The nanobody covers a largely helical surface of its target, a viral Endonuclease V, where nonpolar side chains lie among charged ones and loops line the edges. All structures and binding effects described here are computed, not measured.

Target sequence: MTRVNTIDPTLLLDQHLTREYQEITRVSTLARPYTAKDRVPKAYTLGTGHVIFFYDKGEFLRKRCELLYAECIRRGFNVEYKEYRAHPNGMNKDWQPSMSDHLVNLQRLQEKLDMKPDWYRYLREDLNDPHHYENLPLLVRL

Starting nanobody: QVQLQESGGGLVQAGGSLRLSCAASGSISSISYAGWYRQAPGKQREFVAISKGGKTHSAGSVKGRFTISRDNAKNTVYLQMNSLEPEDTAVYYCNVNIRRRNYWGQGTQVTVSA

Predicted structure:
């Protein structure tokens, strides 16, 4: 299932980073039959409605796709540049995740890490911190 | 200790040019990766341009207008910014890898007036 994370791509473990980059452009494809009058969920959630929440947030996704690409290249992954296709019908809002959105995202990322603690890497090296996402400082300057 | 010194920002009129510099000191090792990022108030940070392995790439919003380059003898990274628009107003950050460690600059303000 396609998941769009909220946290800075430089903080993602390698496998979460590369999977999100591979999948993020699917959201623009899935949004194509949507119109500006269709309901979009009001809150970032995991599970049902997660992808639909982003159907009116094409500008957020465009910027995030660029950040994901840059971080993949920084870590030495061999990925092709993908231009994020604008959503139709003016459904290209930006969005600023709240602290609660980040906490929901971090909790799920940590759950995935907990299920396979020895599988994850950072900068193509084995991870030394089994509580990586729980330990991240959330640097939001208002 | 590696330190980054960013310079070259400021106020410029639309259509103008600026050249940002990011000089690394405190290491004899060369820069292996360089990137420029920007963030406007209340907005998510954006990717601007990267250089690694002799290859460069600029974000779609600045393609053709901004060019990243490096001077390895000076351990300095540049961002040449042409045809500036008010939407380019942001704090610009350099980000470099040296010996597999990543460093961020303190940021330099670029303001483009109409």

Residues are numbered sequentially along each chain, not by an antibody scheme. Every replacement is made in the binder, starting from the baseline, the best design so far.

## Variant 1

Q: Binder His57, in CDR2, rests against target Tyr69 and Tyr81. Does His57→Gln improve predicted binding, or is it a liability?

A: It greatly improves predicted binding and joins the baseline. Gln57 touches the same tyrosines, while binder Phe47 and Ile50 now also reach Tyr69. A flexible amide may fit here better than a rigid ring.

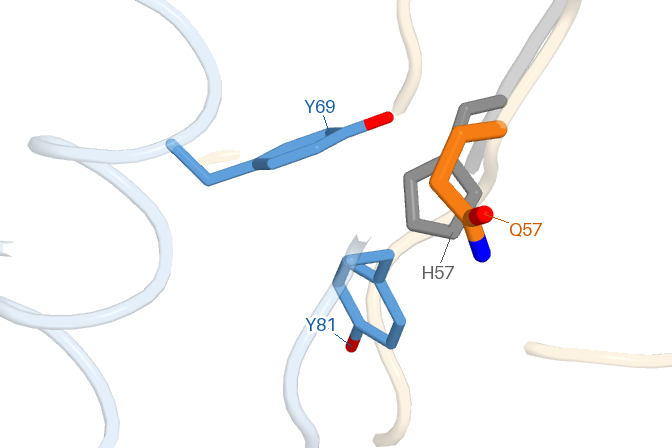
His57→Gln beside target Tyr69 and Tyr81, with the old side chain gray, the new one orange and target residues blue. Only one of the repeated predictions is pictured each time, with dashes for its possible hydrogen bonds; the description keeps to bonds found in a majority of the models.

## Variant 2

Q: Binder Tyr33 (CDR1) and Asn102 (CDR3) both lie against target Arg74. What's the predicted verdict on Tyr33→Asn with Asn102→Gly?

A: Unfavorable: much weaker predicted binding, so the baseline stays. No reliable binding arrangement emerges. Smaller residues may leave Arg74 poorly covered, though neither replacement can be blamed individually.

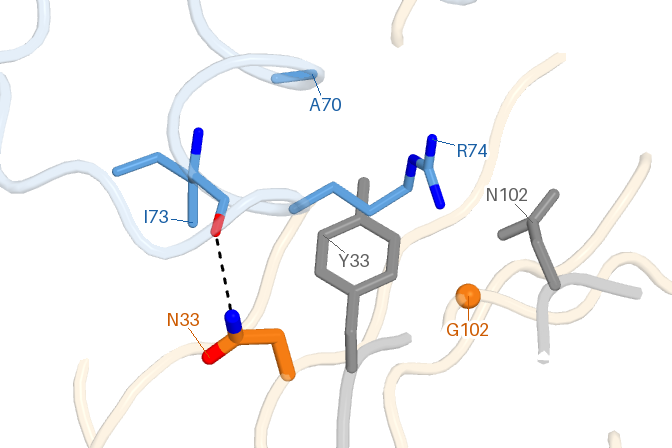
Tyr33→Asn and Asn102→Gly with target Ala70, Ile73 and Arg74.

## Variant 3

Q: Binder Asn97, in CDR3, hydrogen-bonds to target Arg74. Will Asn97→Asp let the modelled binder engage the target more strongly?

A: Yes, more strongly by prediction, and it is carried forward. Asp97 forms a salt bridge with Arg74, which also gains contact with binder Lys52 and largely loses binder Asn102. Adding a complementary charge with little change in shape probably explains the gain.

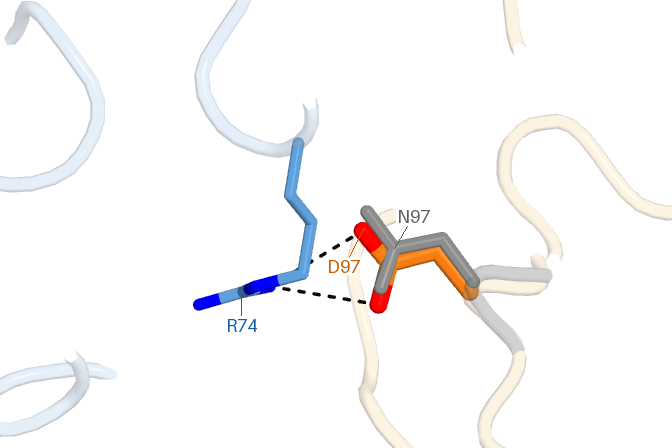
Asn97→Asp with target Arg74.

## Variant 4

Q: Binder Arg100, in CDR3, forms a salt bridge with target Glu125. Is the Arg100→Asn variant predicted to bind worse than the baseline?

A: No, it is predicted to be equivalent, and is not adopted. Asn100 makes no lasting target contact, suggesting that the bridge contributes little overall.

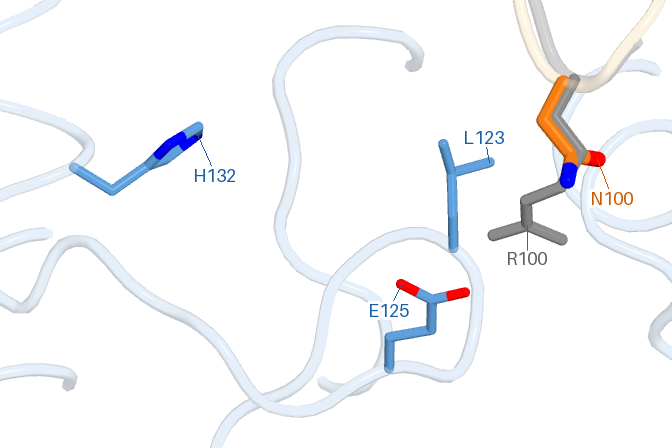
Arg100→Asn with target Leu123, Glu125 and His132.

## Variant 5

Q: Binder Lys55 (CDR2) grazes target Asn78, and binder Asn102 grazes target Arg74. Does Lys55→Leu with Asn102→Glu hurt predicted binding?

A: Yes, predicted binding suffers badly, and the pair is dropped. The binder cannot be placed with confidence, so contacts offer no explanation and do not separate the two effects.

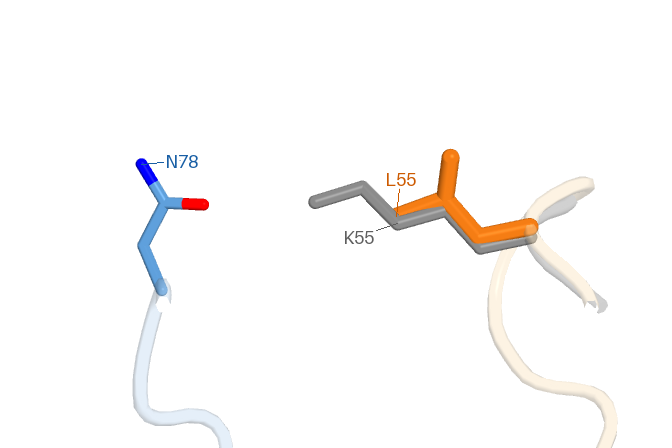
Lys55→Leu near target Asn78, with the variant overlaid on the earlier design's pose.

## Variant 6

Q: Binder Arg100 still pairs with target Glu125. Is Arg100→Lys expected to improve binding, or is it a liability?

A: Neither; the prediction is neutral, and arginine stays. Lys100 preserves the positive charge and the salt bridge. Keeping that bridge and losing it give similar results, so it appears dispensable.

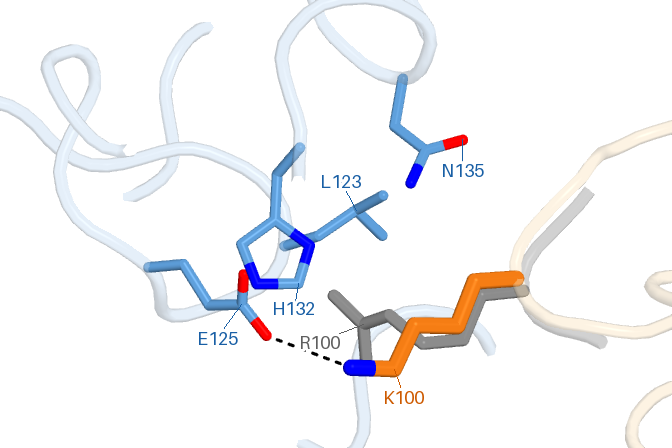
Arg100→Lys with target Leu123, Glu125, His132 and Asn135.

## Variant 7

Q: In the binder's CDR2, Ser58 brushes target Tyr81, while Ala59 brushes target Glu66 and Tyr81. What's the computed verdict on Ser58→Arg with Ala59→Ser?

A: Indifferent: no real change in predicted binding, so the baseline holds. Arg58 only skims Tyr81, and Ser59 hydrogen-bonds to Glu66. That bond may merely replace similar bonds to water.

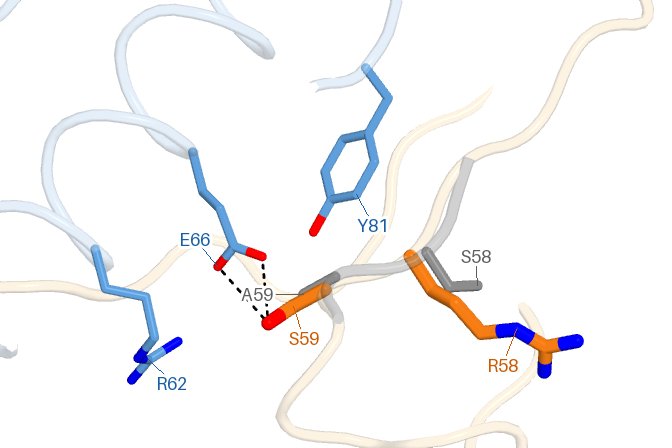
Ser58→Arg and Ala59→Ser with target Arg62, Glu66 and Tyr81.

## Variant 8

Q: Binder Tyr33 leans on target Arg74. Will Tyr33→Lys strengthen predicted engagement?

A: No, predicted engagement is far weaker, and tyrosine stays. The binder docks differently, with Lys33 forming a salt bridge to target Asp114. Losing the ring and bringing a positive charge near Arg74 plausibly disfavors the original arrangement.

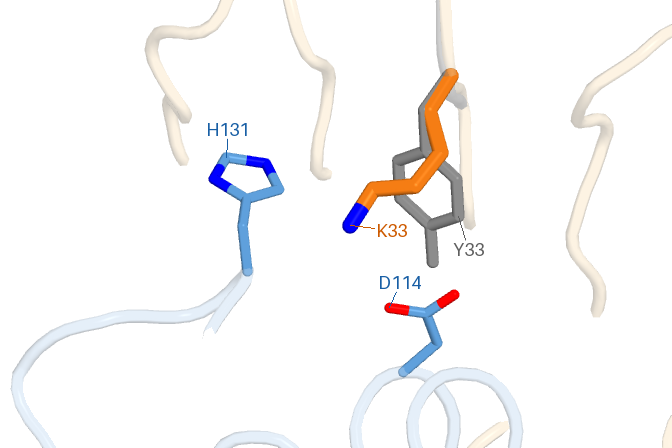
Tyr33→Lys with target Asp114 and His131, the old binder overlaid on the new pose.

## Variant 9

Q: Binder Asp97 and Arg100 form salt bridges with target Arg74 and Glu125, respectively. Is the variant with Asp97→Asn and Arg100→Gln predicted to bind worse than the baseline?

A: Yes, predicted binding is far worse, and neither is kept. Asn97 returns to a hydrogen bond with Arg74, and Gln100 hardly reaches Glu125. Earlier single replacements point to the lost charge at binder position 97, although Gln100 may add to the damage.

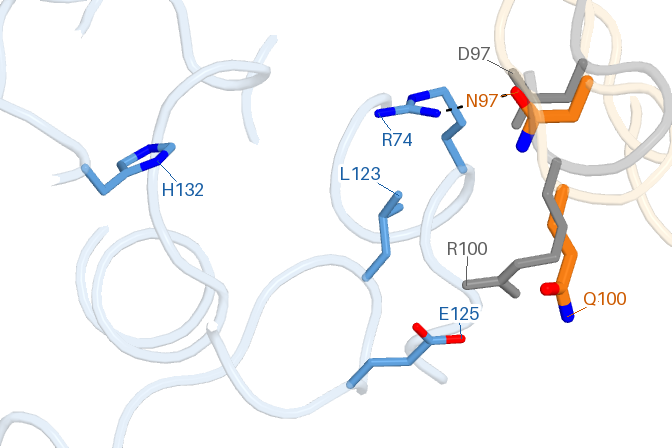
Asp97→Asn and Arg100→Gln with target Arg74, Leu123, Glu125 and His132.

## Variant 10

Q: Binder Gln57 sits against target Tyr69 and Tyr81. Does Gln57→Val hurt modelled binding?

A: Yes, it hurts modelled binding, so glutamine remains. Val57 touches both tyrosines too, so the contacts alone do not explain the loss. A short, branched, nonpolar side chain may match them less well than a longer polar one.

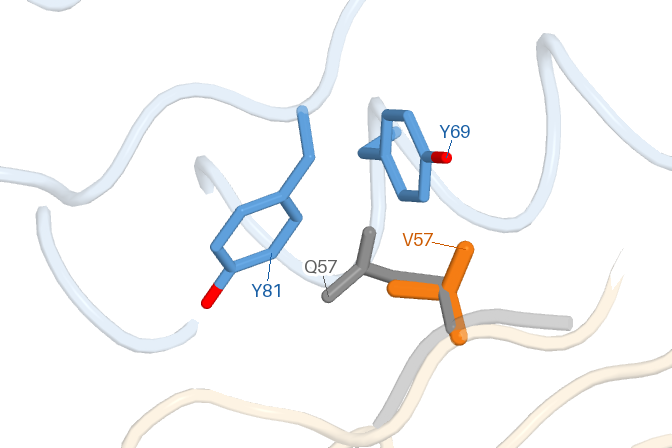
Gln57→Val with target Tyr69 and Tyr81.

## Variant 11

Q: Binder Gln57 contacts target Tyr69 and Tyr81, while binder Asn102 just reaches target Arg74. Does Gln57→Tyr with Asn102→His improve predicted binding, or is it a liability?

A: It's a large predicted liability and is set aside. Tyr57 keeps Tyr69 but trades Tyr81 for target Ile73, and His102 settles against Arg74. A ring at binder position 57 may fit poorly, as histidine seems to, but neither replacement is tested alone.

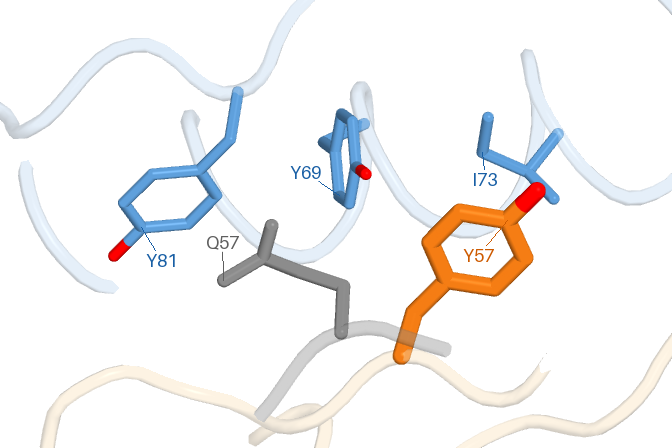
Gln57→Tyr with target Tyr69, Ile73 and Tyr81.

## Variant 12

Q: Binder Tyr33 rests on target Arg74, and binder Asp97 pairs with its charge. What's the predicted verdict on Tyr33→His with Asp97→Asn?

A: Unfavorable: much weaker predicted binding, leaving the baseline as it is. No dependable pose is found. Altering two partners of Arg74 likely undermines that site, with histidine's share unknown.

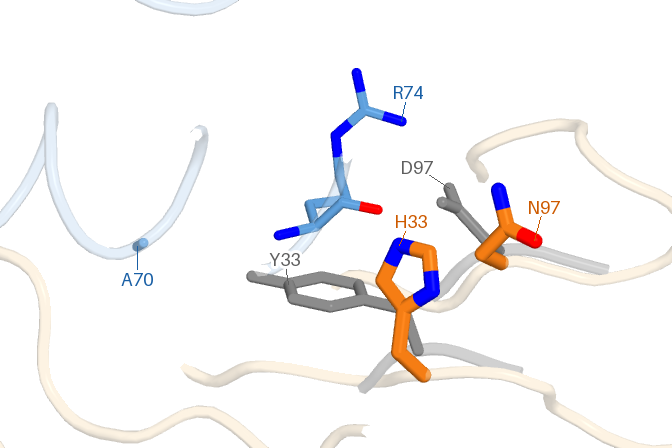
Tyr33→His and Asp97→Asn near target Ala70 and Arg74, with the variant overlaid on the earlier design's pose.

## Variant 13

Q: Binder Ile50, in CDR2, nestles against target Tyr69 and Ile73. Will Ile50→Trp let the modelled binder hold on more strongly?

A: No, about as strongly by prediction, so it is not adopted. Trp50 keeps both contacts and hydrogen-bonds to Tyr69, but binder Phe47 loses touch with that tyrosine. Gains and losses around the bulky ring may cancel.

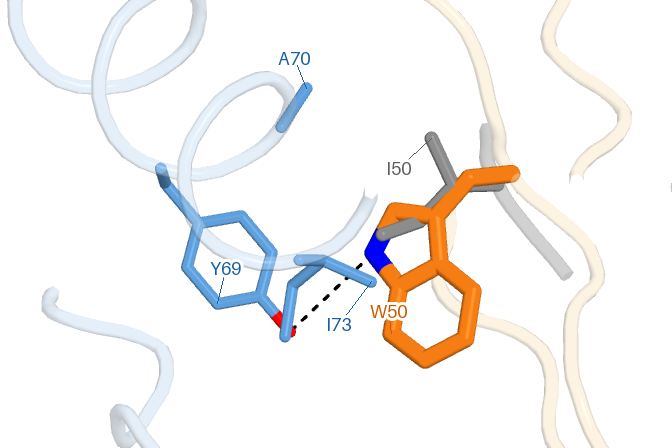
Ile50→Trp with target Tyr69, Ala70 and Ile73.

## Variant 14

Q: Binder Lys55 makes glancing contact with target Asn78. Is the Lys55→Thr variant expected to bind worse than the baseline?

A: No, predicted binding is equivalent, and lysine stays. Thr55 only brushes target Tyr69, so neither side chain seems to contribute much here.

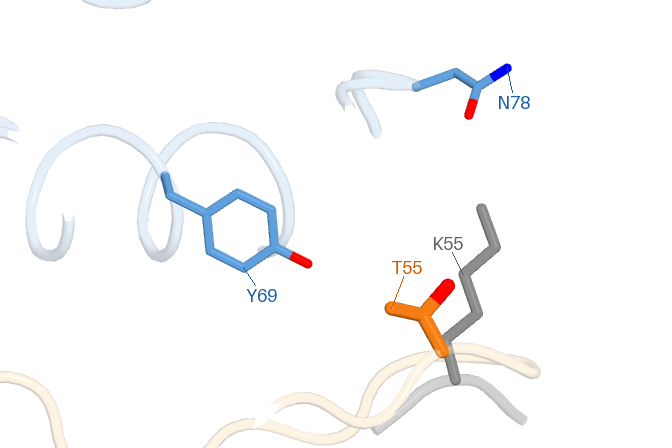
Lys55→Thr with target Tyr69 and Asn78.

## Variant 15

Q: Binder Tyr33 and Asp97 both contact target Arg74. Does Tyr33→Trp with Asp97→Tyr hurt computed binding?

A: Yes, computed binding falls sharply, and both are discarded. The complex is too uncertain to assign contacts. The pair removes a negative charge and adds bulk, which may crowd Arg74.

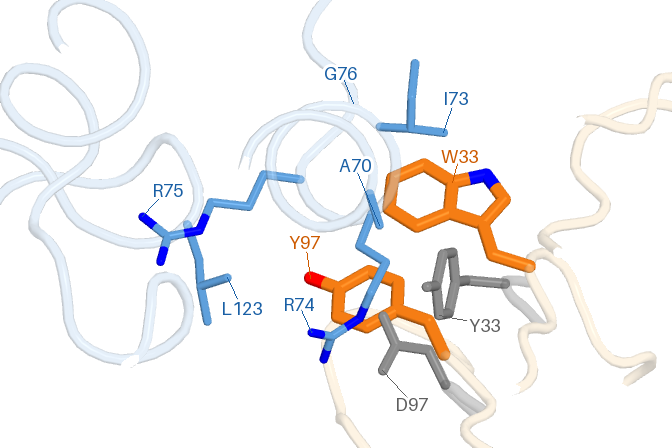
Tyr33→Trp and Asp97→Tyr with target residues including Ala70, Ile73 and Arg74.

## Variant 16

Q: Binder Ile50 touches target Tyr69 and Ile73, and binder Arg100 pairs with target Glu125. Does Ile50→Leu with Arg100→Ser improve predicted binding, or is it a liability?

A: It improves predicted binding, and both join the baseline. Leu50 keeps the old contacts and adds target Ala70, while Ser100 has no stable target partner. Leucine's branching may suit this nonpolar patch, but the gain can be assigned only to the pair.

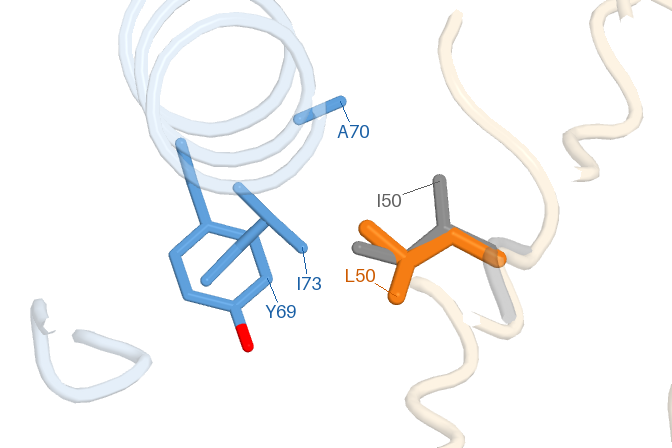
Ile50→Leu with target Tyr69, Ala70 and Ile73.

## The resulting design

The best design is variant 16, carrying Ile50→Leu, His57→Gln, Asn97→Asp and Arg100→Ser. It is predicted to bind far better than the start, with a confidently modelled interface.

Final sequence: QVQLQESGGGLVQAGGSLRLSCAASGSISSISYAGWYRQAPGKQREFVALSKGGKTQSAGSVKGRFTISRDNAKNTVYLQMNSLEPEDTAVYYCNVDIRSRNYWGQGTQVTVSA

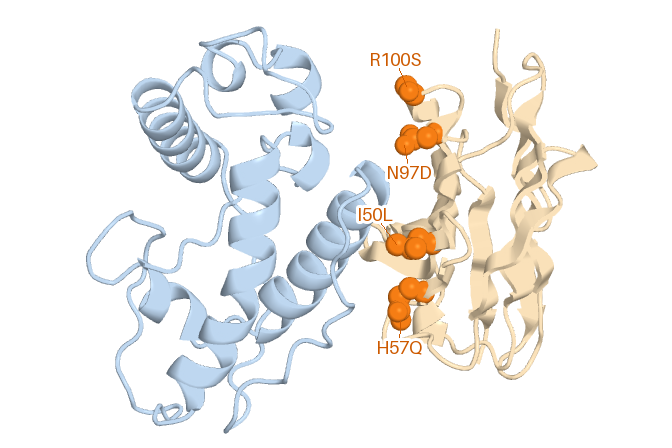
The whole final complex, with the target pale blue, the binder pale orange and side chains that differ from the start as orange spheres.

## What this target wants

The predictions favor meeting target Arg74 with a small acidic side chain, binder Asp97, while retaining binder Tyr33. Against target Tyr69 and Tyr81, they favor flexible, polar Gln57 over histidine or valine. Target Tyr69, Ala70 and Ile73 accommodate a hydrophobic residue at binder position 50, leucine in the best design.

The binder's framework supplies further contacts, untested by replacement: Tyr37 and Phe47 cover the helix around target Ala70, and binder Arg45 pairs with target Asp8. Binder position 100 appears to need no charge.

The predictions argue against lysine at binder position 33 and against neutralizing Asp97. Every variant altering binder Tyr33 or Asn102 fares far worse, though Asn102 is never changed alone. An extra hydrogen bond does not by itself guarantee stronger predicted binding.